A flat protein surface offers a binder little to grip, so backbone hydrogen bonds, nonpolar packing and charge must together pay for the water they displace. This is the problem posed by bacterial pyrimidine/purine nucleoside phosphorylase, where the site is made largely of β-strands and mixes aromatic rings with acidic side chains. The binder is a nanobody. All structures and binding outcomes described here are computed rather than measured.

Target sequence: MIAVNEYFGGSVMSLGYTTAAGKSSVGVINEGEFEFGTSQHETMTLVEGQLEVLLPEAEAWQTYGPGEAFEVPAGASFQVKATAPVAYLCQYR

Starting nanobody: QVQLVESGGGLVQAGGSLRLSCAASGSIGPIRDDGWYRQAPGKERELVAAITPDGITNYADSVKGRFTISRDNAKNTVYLQMNSLKPEDTAVYYCNFKELWATRDEPIRKIYWGKGTPVTVSS

Predicted structure:
Amino acid sequence: MIAVNEYFGGSVMSLGYTTAAGKSSVGVINEGEFEFGTSQHETMTLVEGQLEVLLPEAEAWQTYGPGEAFEVPAGASFQVKATAPVAYLCQYR
Amino acid sequence: QVQLVESGGGLVQAGGSLRLSCAASGSIGPIRDDGWYRQAPGKERELVAAITPDGITNYADSVKGRFTISRDNAKNTVYLQMNSLKPEDTAVYYCNFKELWATRDEPIRKIYWGKGTPVTVSS
């Protein structure tokens, strides 16, 4: 079943689904600054827009654009900044 | 659109006290992790004090026993009472609200920062 997730009045929205390889989501992060906790290892791939990301234990923010990806270990958190809407694919594997 | 506005900073003599306030303009949820950070010239921004949604407080070692964080949820306002001030407390102080949207598996926070209020402690 495809799950619809809405956060902060639509500031972040996603569609969650399951494949044979595991759970995934596609979503949009609107302009703002957010922190995401992780229960599973995640790979996040940018589809459209630019996202500044601060990974666990990183000392500096790094910018990711379309086609670029980053990984976050389970049981951690990461911060993001968006100055315009950003679309992404997130894989929980 | 939520904006955080700090007030109460300024110049104070060593050993003195200041009370900082941070008020949110606009609608923000009541479940938040709130805090005060500071940044002195040439240094990294550091956590000074934090308060959880349940009211549990945490302090940097350098300010324990001298500073007290508190929150008035009805006013969406967070305070920092700073006593026994030292010259090394001189910094720009920033308030931070982290509005929590919790699920069982994936907590998400929306993060808000104030513009900062300078505090100068003269010897």
């Amino acid at each position: 079943m495809i799950a619809v997730n809405e956060y902060f009045g639509g500031s972040v929205m996603s569609l969650g689904y399951t494949t044979a390889a595991g759970k995934s989501s596609v979503g949009v992060i609107n302009e703002g600054e957010f922190e995401f906790g992780t229960s599973q290892h995640e790979t996040m791939t940018l589809v459209e827009g630019q996202l500044e990301v601060l990974l666990p234990e990183a000392e500096a923010w790094q910018t990711y654009g379309p086609g670029e990806a980053f990984e976050v270990p389970a049981g951690a958190s990461f911060q993001v900044k968006a100055t315009a809407p950003v679309a992404y694919l997130c894989q929980y594997r | 659109q939520v904006q955080l506005v700090e007030s109460g900073g300024g110049l104070v003599q060593a050993g003195g006290s200041l009370r900082l306030s941070c008020a949110a303009s606009g609608s923000i949820g009541p479940i938040r992790d709130d805090g005060w950070y500071r940044q002195a010239p040439g240094k990294e921004r550091e956590l000074v004090a934090a308060i959880t949604p349940d009211g549990i407080t945490n302090y940097a070692d350098s300010v324990k026993g001298r500073f007290t964080i508190s929150r008035d949820n009805a006013k969406n306002t967070v305070y920092l009472q700073m006593n026994s001030l030292k010259p090394e407390d001189t910094a720009v102080y920033y308030c931070n609200f982290k509005e929590l949207w919790a699920t069982r598996d994936e907590p998400i926070r929306k993060i808000y920062w104030g513009k900062g209020t300078p505090v100068t402690v003269s010897s």

Numbering is sequential along each chain, with no antibody scheme applied. Mutations are always in the binder; otherwise, residues numbered below 99 belong to the target unless stated.

The starting design binds through its third complementarity-determining loop, CDR3. Binder Pro107, Arg109 and Ile111 pair their backbones with target Gly37, Glu35 and Glu33, while Trp101 and Ile108 rest against target Tyr7 and Phe8. Each variant is built on and compared with the baseline, the best design so far, which is initially this one.

## Variant 1: E99T+I108L+R109L

For this binder, E99T+I108L+R109L is predicted to hinder binding severely. In the baseline, Glu99 lies against target Phe8, Ile108 meets Tyr7, Phe8 and Phe36, and Arg109 forms a salt bridge with Glu35. The variant cannot be placed reliably, so its contacts are unknown and no single mutation can be blamed.

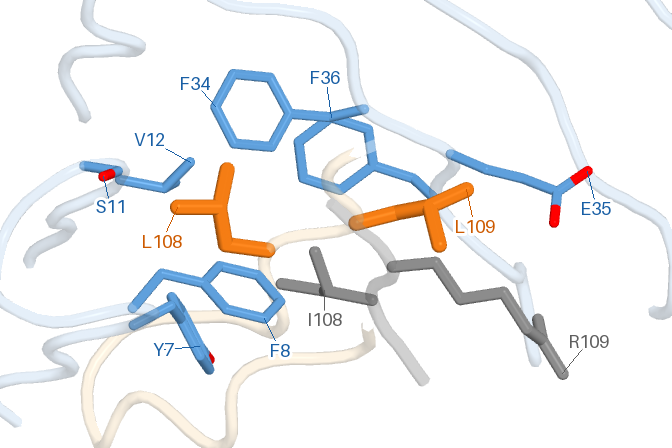
I108L and R109L are overlaid on the baseline pose near target Tyr7, Phe8, Glu35 and Phe36, with old side chains gray, new ones orange and target residues blue. Throughout, dashed lines are the polar contacts of just the one model drawn; the description keeps to bonds found in a majority of the models.

## Variant 2: W101K+D105N+I111R

W101K+D105N+I111R greatly weakens predicted binding. Two nonpolar residues become cations: Trp101, beside target Tyr7 and Phe8, and Ile111, beside Glu33 and Phe34. Asp105, whose backbone bonds to target Ser39, loses its charge. Lost packing is a plausible cause, but no dependable pose emerges to support it.

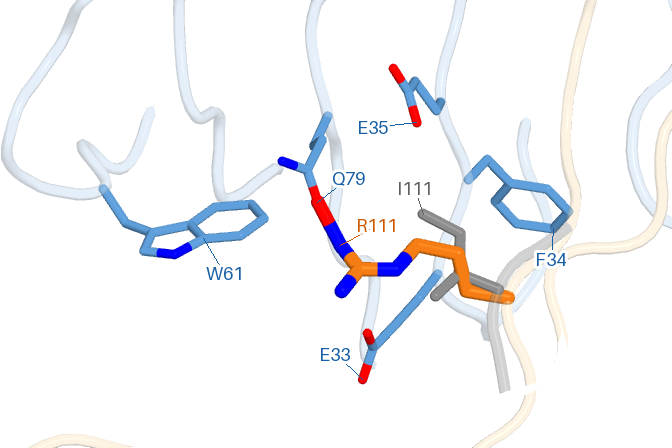
I111R is shown with target Glu33, Phe34, Glu35, Trp61 and Gln79.

## Variant 3: E99R+E106S+R109N

Modelling places E99R+E106S+R109N far below the baseline. Serine removes the acid at binder position 106, which sits uncomfortably near target Glu42. However, the charge beside Phe8 is also reversed and the cation facing Glu35 removed. The resulting pose is too uncertain to separate these effects.

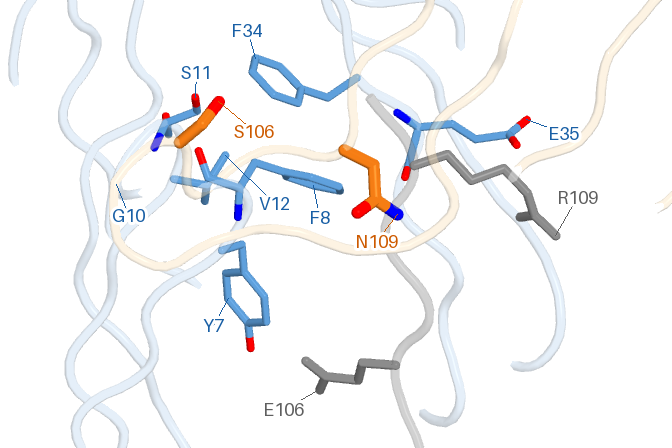
R109N and E106S are overlaid on the baseline pose, with target Tyr7, Phe8, Phe34 and Glu35.

## Variant 4: P107A

With P107A engineered into the binder, the target is expected to find it a much tighter partner. Alanine keeps the backbone hydrogen bond to target Gly37 and gives up the proline's packing there, while the surrounding loop rearranges. Glu106 leaves Glu42 and Tyr92 to hydrogen-bond with Tyr7, Ser14, Ser25 and Tyr88. Asp105 trades Ser39 for Asn5, Lys23 and Tyr92, Thr103 reaches Asn5 and Tyr7, and the Arg104 backbone bonds to Lys23.

Proline restricts backbone rotation, so its removal probably lets the loop settle into a better fit. This variant becomes the baseline.

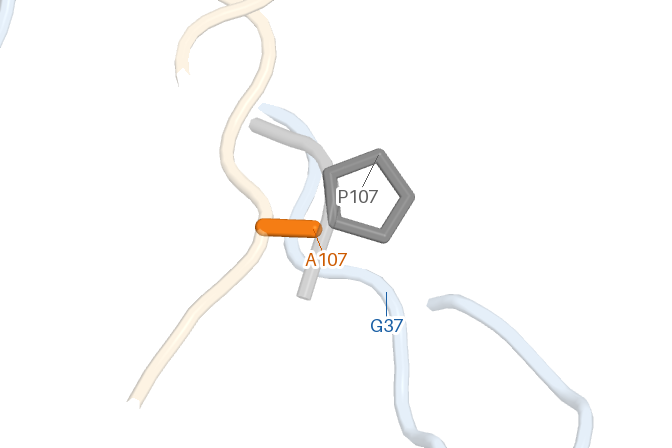
P107A is shown beside target Gly37.

## Variant 5: I108Y+R109Q+I111W

In the I108Y+R109Q+I111W variant, predicted recognition of the target is far poorer than in the baseline. Ile108 now nestles among target Tyr7, Phe8, Val12, Phe34 and Phe36, where a tyrosine may fit badly. Glutamine also removes the charge facing Glu35, and tryptophan adds bulk beside Glu33 and Phe34. With no trustworthy pose, the cause remains open.

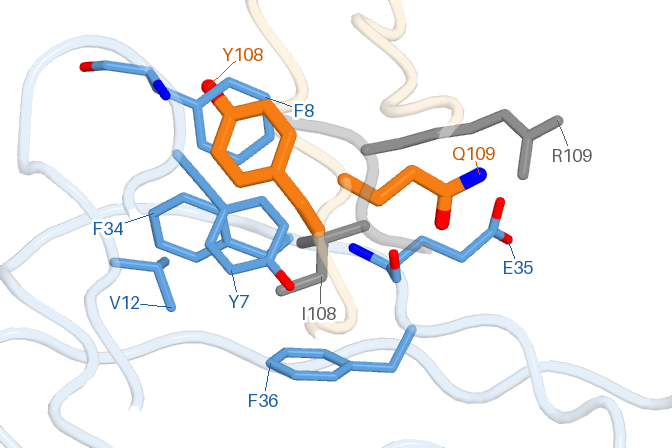
I108Y and R109Q are overlaid on the baseline pose, with target Tyr7, Phe8, Val12, Phe34, Glu35 and Phe36.

## Variant 6: E99S+D105L+I108F

For this binder, E99S+D105L+I108F is computed to hinder binding greatly. Leucine cannot reproduce the salt bridge from Asp105 to target Lys23, serine shortens the residue against Phe8, and phenylalanine puts a ring into the hydrophobic cluster around position 108. Any of these could contribute, since the binding geometry is unresolved.

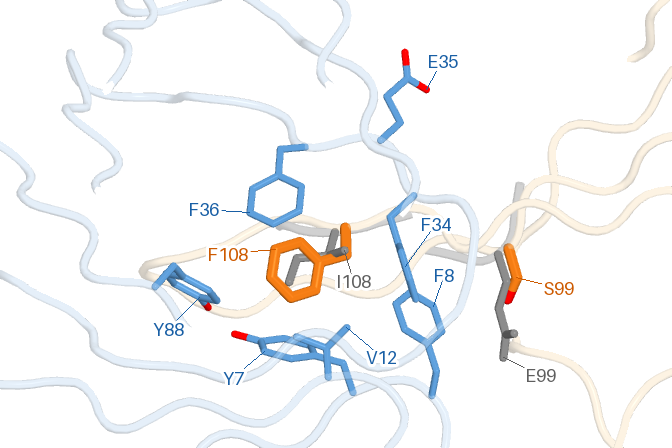
I108F and E99S are shown with target Tyr7, Phe8, Val12, Phe34 and Phe36.

## Variant 7: W101Q+R104E+E106R

W101Q+R104E+E106R improves predicted binding. Arg106 gives up the glutamate's bonds to target Ser14, Ser25 and Tyr88, but forms a salt bridge with Glu42, lies against Phe36, and hydrogen-bonds to Tyr7, Tyr92 and the Gly37 backbone. Gln101 loses the tryptophan's packing on Tyr7 yet stays against Phe8 and bonds to its backbone. Glu104 only grazes Lys23.

Arginine's long chain and charged tip seem well suited to an acid surrounded by rings, although the gain belongs to the set. All three mutations enter the baseline.

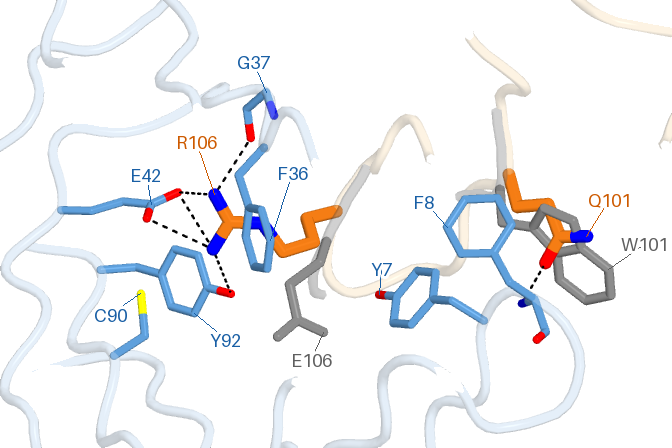
E106R and W101Q are shown with target Tyr7, Phe8, Phe36, Gly37, Glu42 and Tyr92.

## Variant 8: R106Y

The calculation places R106Y below the baseline. Tyrosine still lies against target Phe36 and hydrogen-bonds to Glu42 and Tyr92, but the salt bridge and the bonds to Tyr7 and Gly37 disappear. Binder Ile108 also loses touch with Val12. This single mutation shows that arginine is preferred here, probably for its charge and its several hydrogen-bond donors.

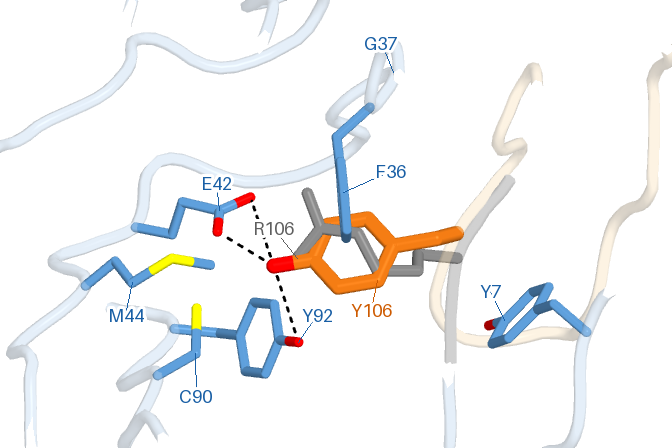
R106Y is shown with target Tyr7, Phe36, Gly37, Glu42 and Tyr92.

## Variant 9: Q101G+R106V+I108Y

If Q101G+R106V+I108Y is introduced, the target is predicted to find the binder a much looser partner. Gly101 loses the hydrogen bond to target Phe8, and Val106 makes no lasting contact. Tyr108 keeps Tyr7, Phe8 and Phe36 but misses Val12 and Phe34, suggesting that the ring seats less well than isoleucine. Three anchoring points thus deteriorate together.

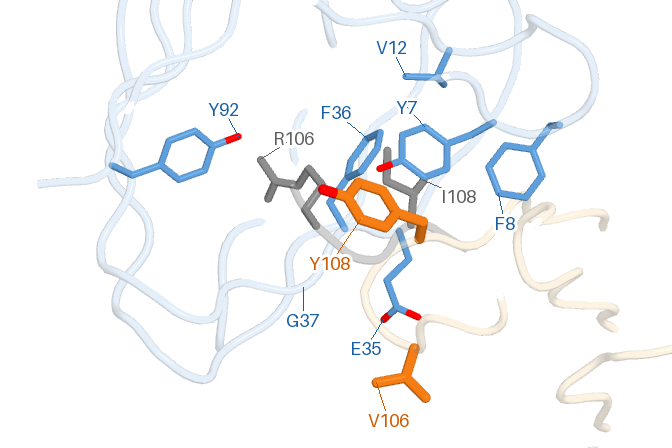
I108Y and R106V are shown with target Tyr7, Phe8, Val12, Phe36, Gly37 and Tyr92.

## Variant 10: D105W+A107L+I108H

In the D105W+A107L+I108H variant, modelled recognition is much poorer than in the baseline. Trp105 spreads over target Ala3, Gly16, Tyr17, Lys23 and Tyr92, but forfeits the aspartate's salt bridge and hydrogen bond. Leu107 keeps the backbone pairing, His108 loses Phe34, and Arg106 lets go of its bonds to Tyr7 and Gly37. The broader packing apparently fails to compensate.

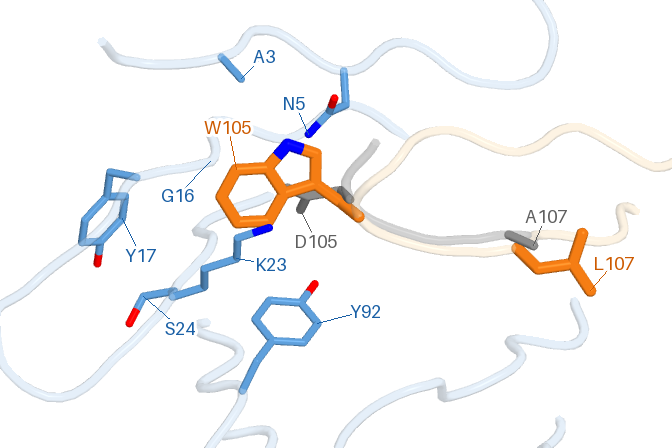
D105W and A107L are shown with target Ala3, Gly16, Tyr17, Lys23 and Tyr92.

## Variant 11: L100Y

For this binder, L100Y is predicted to be roughly binding-neutral. Leucine and tyrosine alike only brush target Phe8, which suggests a peripheral position. Arg109 loses its packing against Glu35 and framework Trp113 its hydrogen bond to Glu33, without evident cost. Leucine is retained.

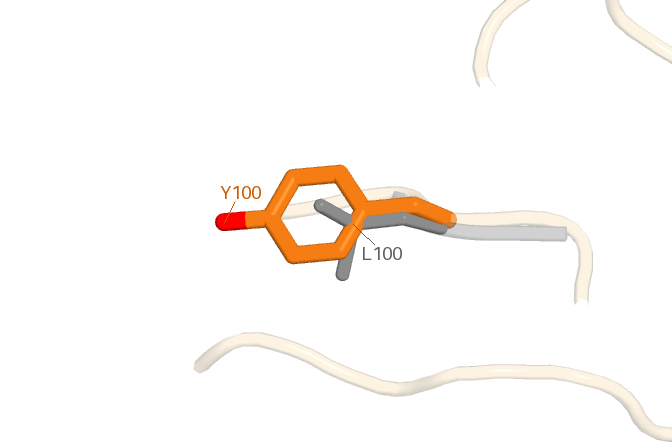
L100Y is shown with no target residue near enough to draw.

## Variant 12: D105F+R106Y+I111T

D105F+R106Y+I111T weakens computed binding. Phe105 and Tyr106 pack widely, but the salt bridges to target Lys23 and Glu42 are gone, as is that from Arg109 to Glu35. Thr111 preserves the backbone bond to Glu33 while losing the isoleucine's packing on Glu33 and Phe34. Since R106Y is unfavorable alone, the other two mutations cannot be judged.

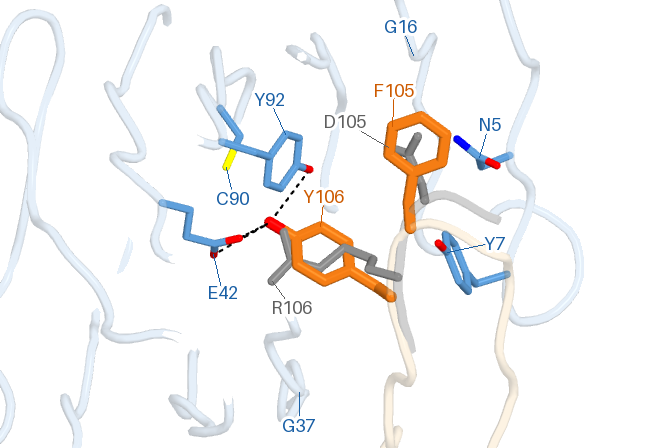
R106Y and D105F are shown with target Asn5, Tyr7, Gly16, Glu42 and Tyr92.

## Variant 13: Q101G+A102Y+R106T

Prediction puts Q101G+A102Y+R106T below the baseline. Gly101 has no side chain to engage target Phe8, and Thr106 appears too short to reach Glu42 or Tyr92. Tyr102, like the alanine before it, scarcely meets Tyr7, so its added bulk replaces none of the lost contacts.

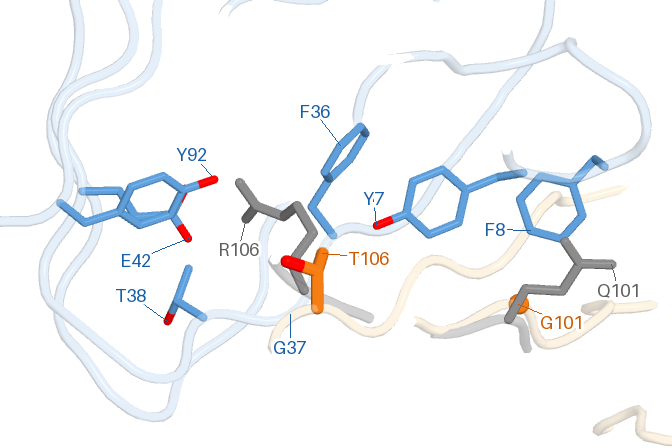
R106T and Q101G are shown with target Tyr7, Phe8, Phe36, Gly37, Glu42 and Tyr92.

## Variant 14: L100M+R109L+K110M

With L100M+R109L+K110M in place, the target is expected to find the binder a looser partner. Met100 remains peripheral. Leu109 keeps its backbone bond and packing with target Glu35 but has no charge to pair with it. Met110 still lies against Phe8 and Phe34, without the lysine's hydrogen bond to Ser11. Either polar loss, or both, may be responsible.

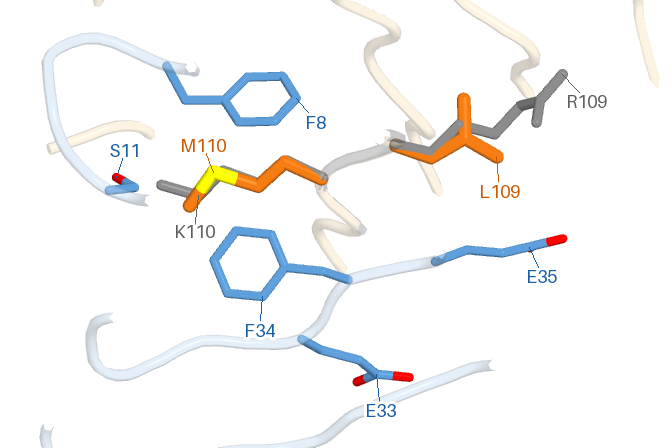
K110M and R109L are shown with target Phe8, Ser11, Phe34 and Glu35.

## Variant 15: R109H

In the R109H variant, predicted recognition about equals that of the baseline. Histidine keeps only the backbone bond to target Glu35, losing both packing and salt bridge, while Arg106 gains packing against Tyr92. The Glu35 salt bridge therefore seems dispensable, which points tentatively to Lys110 as the costlier loss in variant 14. Arginine is retained.

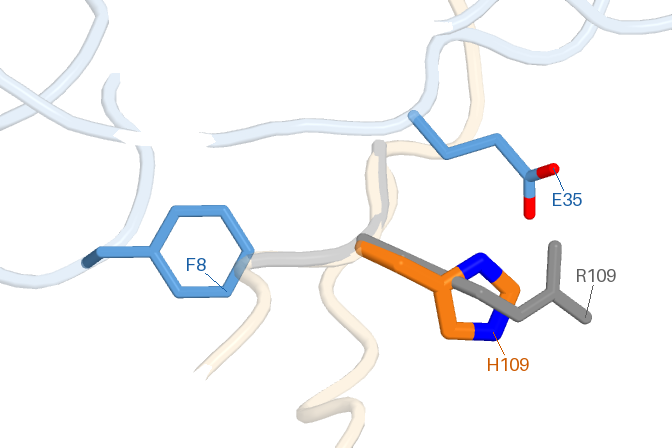
R109H is shown with target Phe8 and Glu35.

## Variant 16: P30S+A107E+I111Y

For this binder, P30S+A107E+I111Y is predicted to help binding. Binder position 30, in CDR1, makes no stable target contact with either residue, and Glu107 simply keeps the backbone bond to Gly37. Tyr111 stays paired with Glu33 and gives up Phe34 to pack against and hydrogen-bond with Glu35 and Gln79, while Arg109 loses its salt bridge.

A ring tipped with a hydroxyl plausibly suits this polar patch, although no variant isolates its contribution. All three mutations are carried forward.

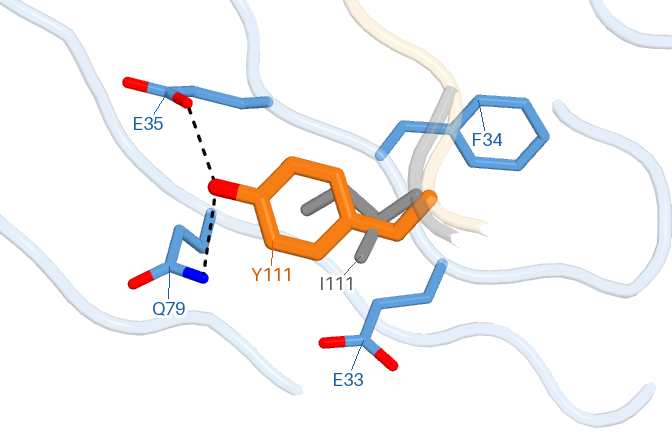
I111Y is shown with target Glu33, Phe34, Glu35 and Gln79.

## Requirements of the site

The best design is variant 16, which carries P30S+W101Q+R104E+E106R+P107E+I111Y. It is predicted to bind far better than the starting nanobody, with a confidently modelled interface.

Final nanobody: QVQLVESGGGLVQAGGSLRLSCAASGSIGSIRDDGWYRQAPGKERELVAAITPDGITNYADSVKGRFTISRDNAKNTVYLQMNSLKPEDTAVYYCNFKELQATEDREIRKYYWGKGTPVTVSS

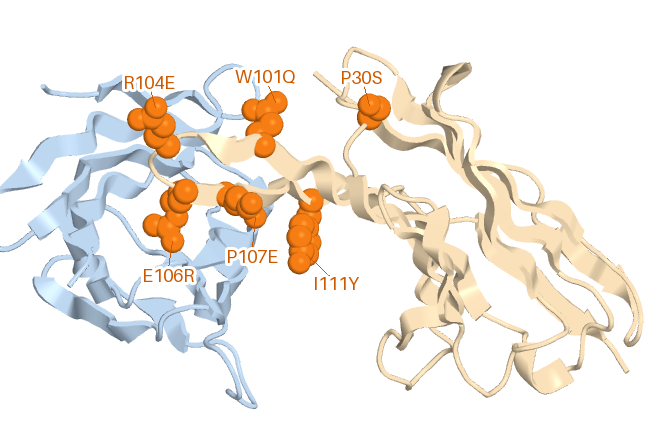
The final complex is shown with the target pale blue, the binder pale orange and side chains that differ from the start as orange spheres.

The predictions favor a CDR3 whose backbone pairs with target Gly37, Glu35 and Glu33 through positions 107, 109 and 111. Position 107 does better without proline, and position 109 appears not to need a salt bridge. Arginine is favored at 106, where it meets Glu42, Phe36 and Tyr92. Isoleucine at 108 fills the cluster of Tyr7, Phe8, Val12, Phe34 and Phe36; every variant replacing it fares far worse, though always alongside other mutations.

Around this core, the preferred side chains combine packing with a hydrogen bond: Gln101 at Phe8, Thr103 at Asn5 and Tyr7, Asp105 at Asn5 and Tyr92, Lys110 at Phe8 and Ser11, and Tyr111 at Glu35 and Gln79. These preferences are less firmly established, as none is tested alone. On the same computed evidence, designs should avoid short or neutral residues at 106, rings at 108, and the exchange of polar anchors for hydrophobic bulk.